# Designing a minibinder against a Companilactobacillus DUF1659 domain-containing protein

Target sequence: MNWKKTSIIVTMGNDKYPKKVKATTYNNIVQDPTEEQIKAFVDGLLLLSDGDVYYSTQVIKHDLVNVAE

Starting minibinder: QEKELRKKIDRILEKYKGNNKALKSFFSKYKTNPKEAIYQVLYIISGALSLFKGEDDDFSPDDFDDNDNSQIAKSSLKSLKSELAEILQEELAQ

The predicted pose of the binder on its target:
Amino acid sequence: MNWKKTSIIVTMGNDKYPKKVKATTYNNIVQDPTEEQIKAFVDGLLLLSDGDVYYSTQVIKHDLVNVAE
Amino acid sequence: QEKELRKKIDRILEKYKGNNKALKSFFSKYKTNPKEAIYQVLYIISGALSLFKGEDDDFSPDDFDDNDNSQIAKSSLKSLKSELAEILQEELAQ
Repeated sequence: MNWKKTSIIVTMGNDKYPKKVKATTYNNIVQDPTEEQIKAFVDGLLLLSDGDVYYSTQVIKHDLVNVAE
Repeated sequence: QEKELRKKIDRILEKYKGNNKALKSFFSKYKTNPKEAIYQVLYIISGALSLFKGEDDDFSPDDFDDNDNSQIAKSSLKSLKSELAEILQEELAQ
């Protein structure tokens, strides 16, 4: 299997969002993000946010599967 | 000297406000050492930017914006980083 790309989905809470939560997908992520890298990114997002509360991050890896005949 | 540093920090807090309590709370935590607060914020931003791949643009200018959230986040973090770094440069030059 060959890695193709990694994405994350960060879910934030804020009363200003229509459903009180907002899930945002971020592409162009390093292959194997560490918890520390994710926490640093979330901390950076919180520095720029207007009162967001962090809920969760989902990591999605996309691998290519080569099928030989 | 520290008075001018505090004024510059307040200008940045005003620019990035919108009830942005996170940034204000962080600088309040380091109120007796605002220079250290700036270093800590720069450290956080540098760590946050490390999450993204180095730039070999797989993205064509004519393509749709399926990476725009990452570009917006990177641009905003880089802008804040640049302004805080400039404040430190100005303080060291005095």

All structures and binding effects described here were predicted by computation rather than measured.

## Around target Leu47 and the helix leading to it

With L23K+N67W+K74Y, the binder was predicted to form its complex about as readily as the starting sequence, which remained the working design. Leu23, on binder helix 2, had only grazed target Leu47, whereas lysine rested against it and hydrogen-bonded to its backbone. Binder Ser50 also gained a hydrogen bond to target Gln37. However, the new tryptophan and tyrosine found no lasting partner, and binder Ile44 left target Leu47, so gains and losses may have cancelled.

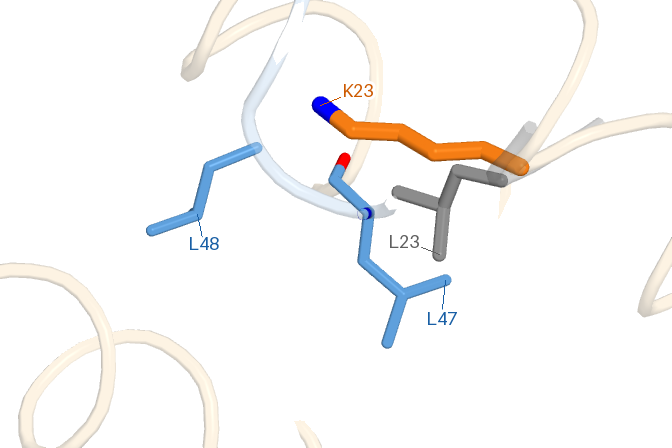
L23K beside target Leu47 and Leu48, with the old side chain in gray, the new one in orange and target residues in blue. The close-ups each come from a single predicted structure, whose polar contacts are dashed; the discussion ignores those that don't recur across predictions.

When G18R+I44G was introduced, the computed verdict was essentially no change, and neither substitution was kept. Arginine at binder loop position 18 made no stable contact. On binder helix 3, glycine gave up the packing of Ile44 against target Asp43 and Leu47, while binder Ala48, Ser50 and Lys53 picked up contacts. The isoleucine side chain therefore seemed dispensable in this setting.

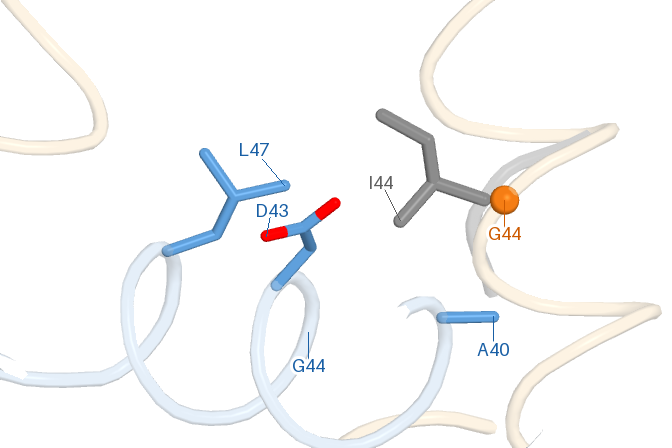
I44G with target Ala40, Asp43, Gly44 and Leu47.

In the models, A22G+G47I+S70N appeared to boost binding, and this mutant became the working design. Binder Ile47 lay across target Glu36, Gln37 and Ala40, a helical surface that glycine had hardly reached. Binder Gly22 traded packing on target Leu47 for a backbone hydrogen bond with target Ser49, and binder Leu23 formed another with target Leu47. Binder Asn70 kept serine's bond to the backbone of target Asn27 and added contact with target Tyr26. Both extra burial and closer backbone pairing could have contributed.

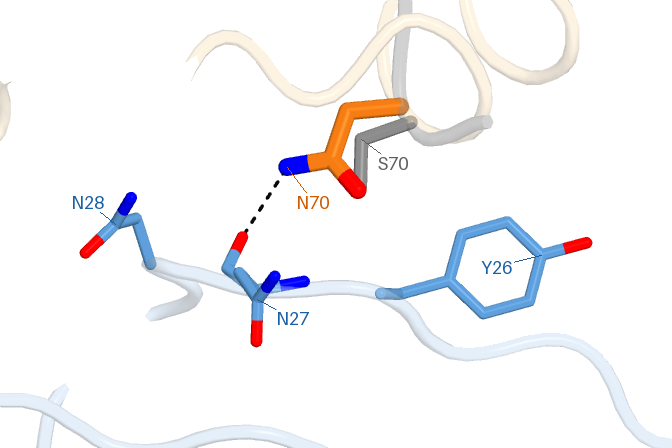
S70N with target Tyr26, Asn27 and Asn28.

## The hydrophobic face around target Ile29, Phe41 and Leu48

Set against the working design, L23M+D62S+L77E underperformed by a wide predicted margin and was dropped. No reliable complex was obtained, leaving only the old contacts as evidence. Binder Leu23 had touched target Leu47, binder Asp62 had touched target Lys4, and binder Leu77, on helix 4, had covered target Phe41, Gly44 and Leu48. Placing a carboxylate on that nonpolar patch was a plausible cause, though it was not tested alone.

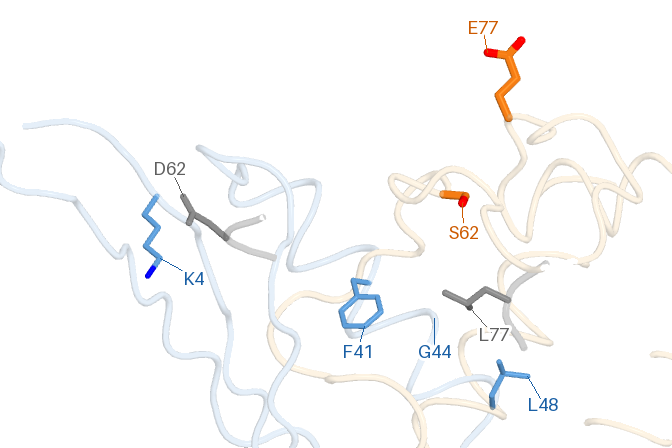
L77E+D62S laid onto the earlier design's pose, with target Lys4, Phe41, Gly44 and Leu48.

L23Q+I47H+K53I made for a worse predicted binder and was set aside. Binder His47 only brushed the target helix that isoleucine had covered. Binder Gln23 still contacted target Leu47, but their backbones no longer paired. Binder Ile53 retained lysine's contacts with target Asn28 and Ile29 and reached Val30 as well. Losses at binder positions 23 and 47, along with the withdrawal of binder Lys21 from packing on target Asp50 and Gly51, probably outweighed the gains.

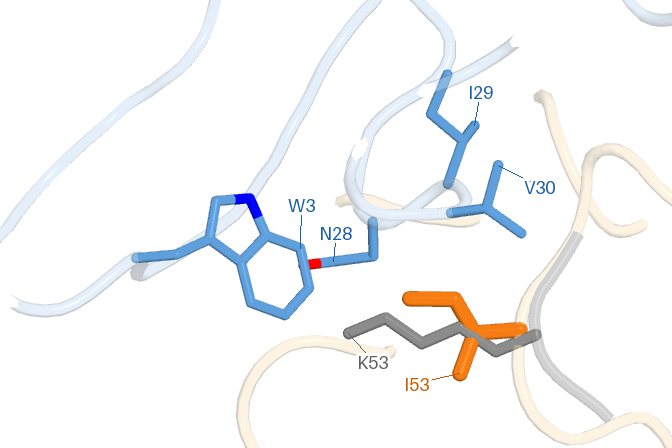
K53I with target Trp3, Asn28, Ile29 and Val30.

Here I44K+L51F lowered predicted binding sharply and was not kept. Locally the contacts looked favorable: binder Lys44 formed a salt bridge with target Asp43, and binder Phe51 added target Ile8, Pro33 and Ile38 to leucine's partners, target Ile29, Gln37 and Phe41. Farther away, binder Leu23 lost its backbone bond to target Leu47, binder Val41 lost its packing there, and binder Tyr43 lost its hydrogen bond to target Glu36. The larger ring may have changed how the whole binder sat.

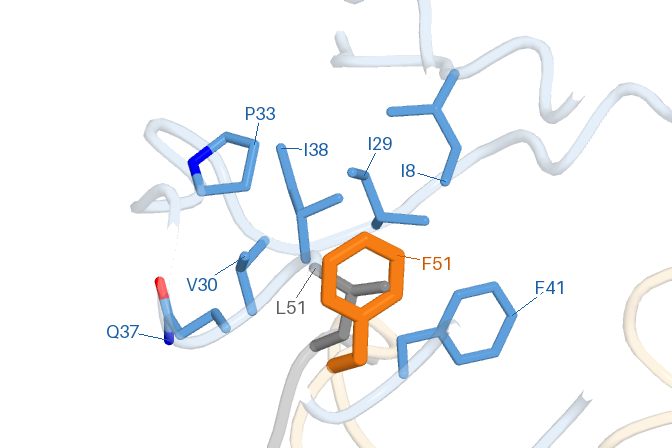
L51F among target Ile8, Ile29, Val30, Pro33, Gln37, Ile38 and Phe41.

After F26R+K53M+L80N, the complex was expected to form far less readily, and the mutant was discarded. It could not be placed on the target with confidence. Binder Phe26 and Leu80 had rested on target Leu47 and Leu48, respectively, and binder Lys53 on target Asn28 and Ile29. Charged or polar groups shed water at a cost that leucine neighbors cannot repay, which may explain the result.

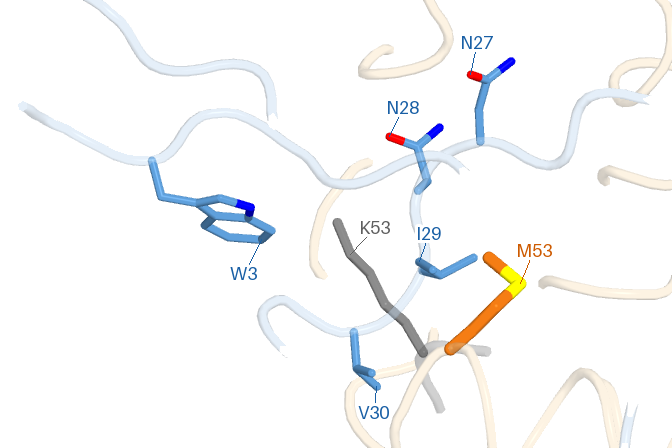
K53M with target Trp3, Asn27, Asn28, Ile29 and Val30.

For L23A+F52Y+L80M, the computed verdict was impairment, so the working design stood. Binder Ala23 still touched target Leu47 but lacked the backbone hydrogen bond. In the loop after binder helix 3, Phe52 had contacted target Ile29 and Phe41, whereas tyrosine held only Phe41. Binder Met80 preserved the contact with target Leu48. A hydroxyl in nonpolar surroundings and a looser helix 2 were both possible causes.

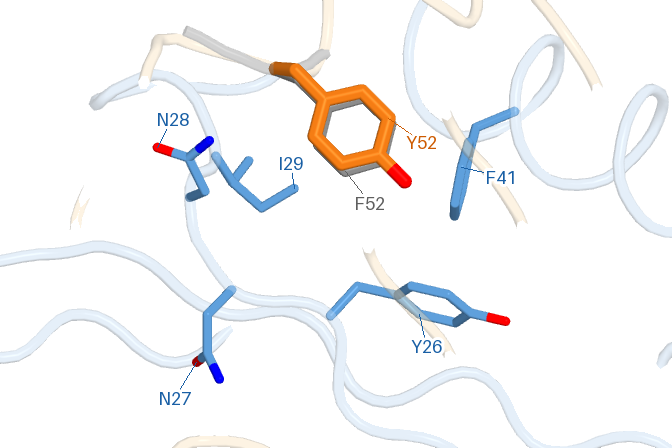
F52Y with target Tyr26, Asn27, Asn28, Ile29 and Phe41.

According to the prediction, V41L+S50K+L51F compromised binding, and it was not carried forward. Binder Leu41 met target Leu47 as valine had, but binder Lys50 lost serine's hydrogen bonds to target Gln37. Phenylalanine again spread across a wider pocket, while binder Tyr43, Ile44 and Ile47 lost contacts with target Glu36 or Ala40. Both mutants containing L51F thus paired local gains with losses along helix 3, suggesting that the ring was too bulky.

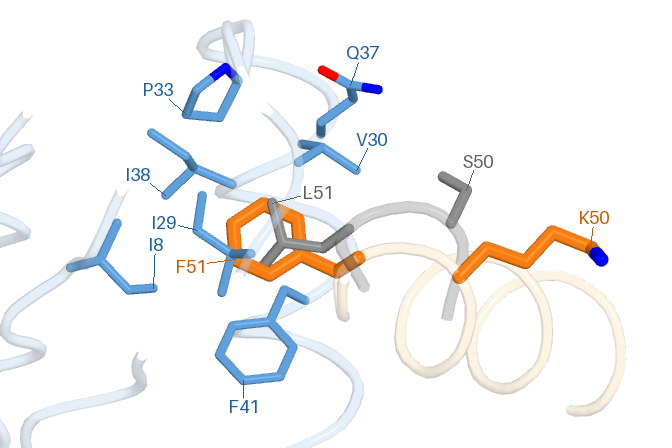
L51F+S50K with target Ile8, Ile29, Val30, Pro33, Gln37, Ile38 and Phe41.

The mutant N20T+L51N+N67G fell short of the working design in modelled binding and was dropped. Binder positions 20 and 67 had little contact before or after. Binder Asn51 kept the backbone bond with target Val30 and hydrogen-bonded to the backbone of target Gln37, but no longer packed against target Ile29 or Phe41. A new polar bond apparently did not replace leucine's hydrophobic fit.

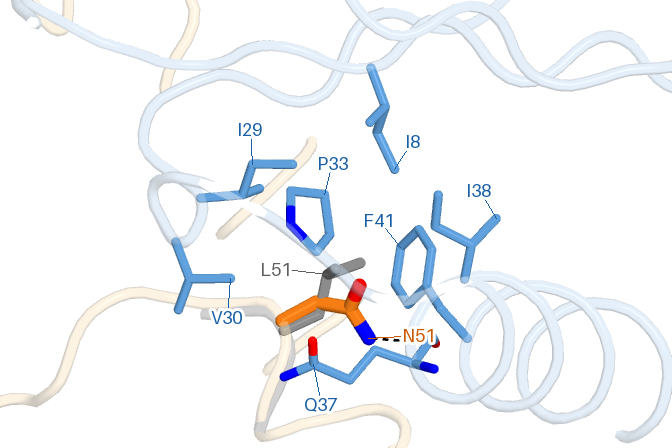
L51N among target Ile8, Ile29, Val30, Pro33, Gln37, Ile38 and Phe41.

N19S+L23N+L51E made for a much worse predicted binder and was also rejected. Its bound position was too uncertain to interpret. Binder Asn19 had been peripheral, but the two replaced leucines had supplied nonpolar packing, one on target Leu47 and the other against target Ile29 and Phe41. Making both polar, with a charge directed at the pocket, probably undermined separate parts of the interface at once.

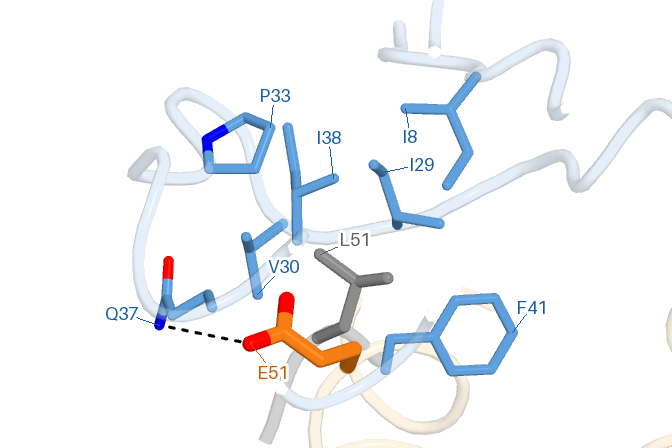
L51E among target Ile8, Ile29, Val30, Pro33, Gln37, Ile38 and Phe41.

Y43R+A48F+L77G greatly lowered computed binding and was not retained. No dependable arrangement of the two chains emerged. Binder Tyr43 had hydrogen-bonded to target Glu36, and binder Ala48 had sat against target Ala40 and Phe41. Phenylalanine may have crowded that close approach of helices, while glycine removed the packing of binder Leu77 and could have loosened helix 4.

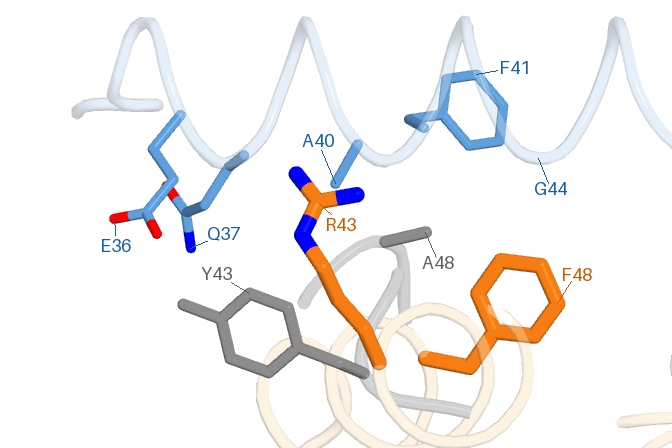
A48F+Y43R laid onto the earlier design's pose, with target Glu36, Gln37, Ala40, Phe41 and Gly44.

With F52M+N67M+L77P, the complex was predicted to form much less readily, and the working design stayed. This mutant also lacked a trustworthy bound model. Binder Phe52 and Leu77 had both leaned on target Phe41, whereas binder Asn67 had made only glancing contacts. Proline lacks the amide hydrogen needed within a helix, so disruption of helix 4 was a reasonable suspicion, perhaps compounded by the loss of the aromatic ring.

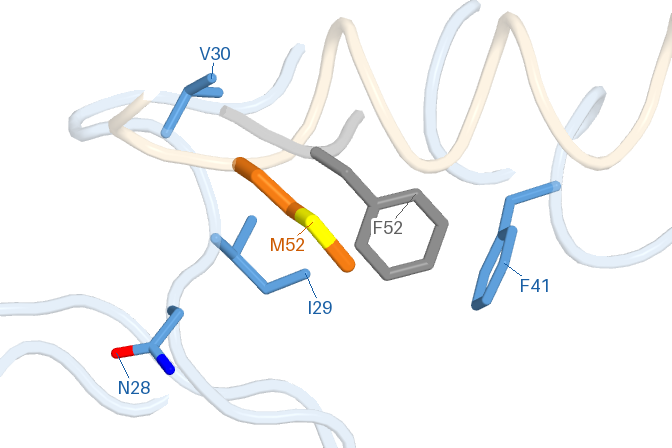
F52M with target Asn28, Ile29, Val30 and Phe41.

When A48W+K53S+N67Y was introduced, the predicted verdict was severe impairment, and it was discarded. Binder Trp48 touched target Phe41 but lost alanine's contact with target Ala40. Binder Ser53 hydrogen-bonded to the backbone of target Asn28 and met Val30, but gave up lysine's packing on Asn28 and Ile29. Binder Tyr67 found no stable partner. Contacts also disappeared at distant binder Lys21 and Leu80, consistent with tryptophan wedging the surfaces apart.

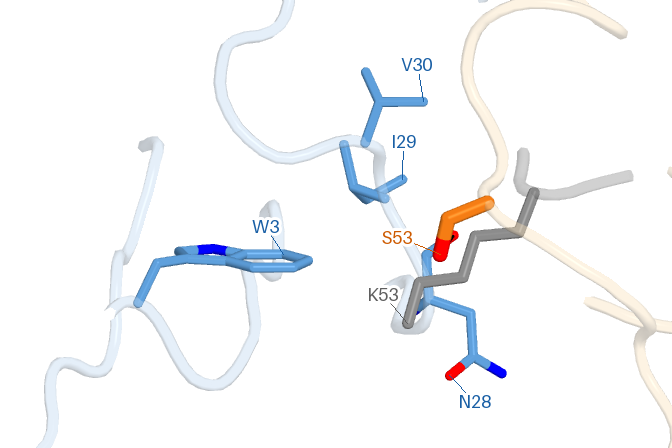
K53S with target Trp3, Asn28, Ile29 and Val30.

## The end of the target helix and the Ser49 loop

In the calculations, N19R+K21E appeared to boost binding, and it became the working design. Binder Arg19 remained only loosely engaged. Binder Glu21 lost lysine's salt bridge to target Asp50 and put a like charge beside it, yet gained a backbone hydrogen bond with target Ser49. Target Leu48 gained contact with binder Leu23 and lost it with binder Leu77. Backbone pairing may have mattered more than charge here, but the contacts did not fully explain the gain.

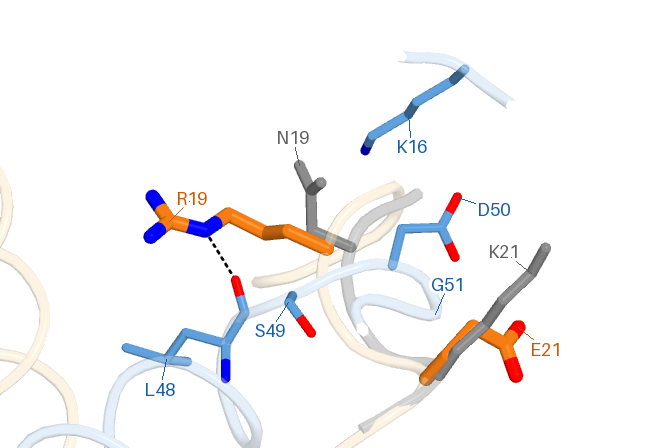
K21E+N19R with target Lys16, Leu48, Ser49, Asp50 and Gly51.

Compared with that new working design, E21I+L77F was predicted to underperform and was dropped. Binder Ile21 removed the like-charge pairing while keeping the bond to target Ser49. Binder Phe77 extended beyond target Phe41 and Gly44 to Leu45 and Leu48. Meanwhile binder Leu51, Phe52 and Lys53 lost interactions with target Gln37, Tyr26 and Asn28, respectively. A larger side chain may again have gained local contact at the expense of the overall fit.

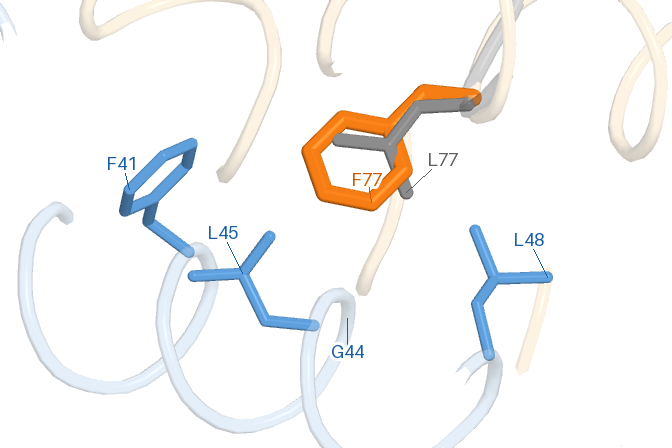
L77F with target Phe41, Gly44, Leu45 and Leu48.

## The target loop at Asn27 and Asn28

L13I+D65P+N70T made for a better predicted binder and was kept. Binder position 13, on helix 1, had no lasting target contact with either side chain. Binder Pro65 hydrogen-bonded through its backbone to target Asn27 and Asn28, where aspartate had bonded only to Asn27. Binder Thr70 preserved the hydrogen bonds to target Asn27 with less packing. Binder residues 19 to 21 also gained backbone bonds to target Ser49 or Asp50. Proline may have steadied its loop, although no substitution was isolated.

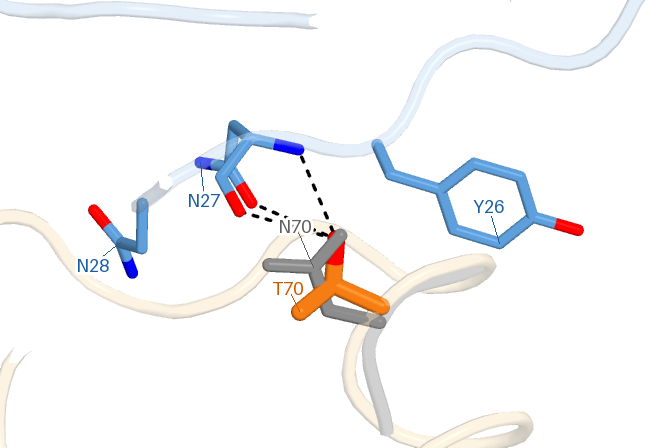
N70T with target Tyr26, Asn27 and Asn28.

## The interface as a whole

That mutant was the best design overall, with predicted binding far better than at the start. It carried L13I+N19R+K21E+A22G+G47I+D65P+S70T.

Final sequence: QEKELRKKIDRIIEKYKGRNEGLKSFFSKYKTNPKEAIYQVLYIISIALSLFKGEDDDFSPDDFPDNDNTQIAKSSLKSLKSELAEILQEELAQ

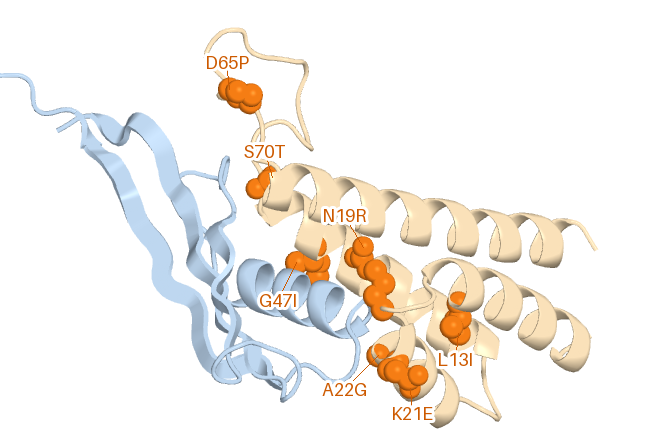
The whole final complex, with the target in pale blue, the binder in pale orange and side chains that differ from the start as orange spheres.

The predictions favored a closely fitted hydrophobic center around target Phe41, formed by binder Ala48, Leu51, Phe52, Ala73 and Leu77. The preferred combination had a small side chain at 48, leucines at 51 and 77, and phenylalanine at 52. Beside it, binder Ile47 covered the target helix near Gln37, binder Ser50 hydrogen-bonded to that glutamine, and binder Leu23, Phe26 and Val41 gave target Leu47 nonpolar partners.

At the edges, the models favored hydrogen bonds involving the backbone. Binder residues 19 to 23, including glycine at 22, followed target Leu47 to Asp50. Binder Lys53, loop residues 64 to 67, Asn69 and a small polar side chain at 70 engaged target Thr25 to Asn28.

The predictions disfavored mutants with bulky rings at binder positions 48, 51 or 77, polar or charged residues at 51 or 77, or glycine or proline at 77. These substitutions always came with others, so each preference remained an inference. A new salt bridge or a wider local contact was not enough to raise predicted binding when contacts elsewhere on the interface were lost.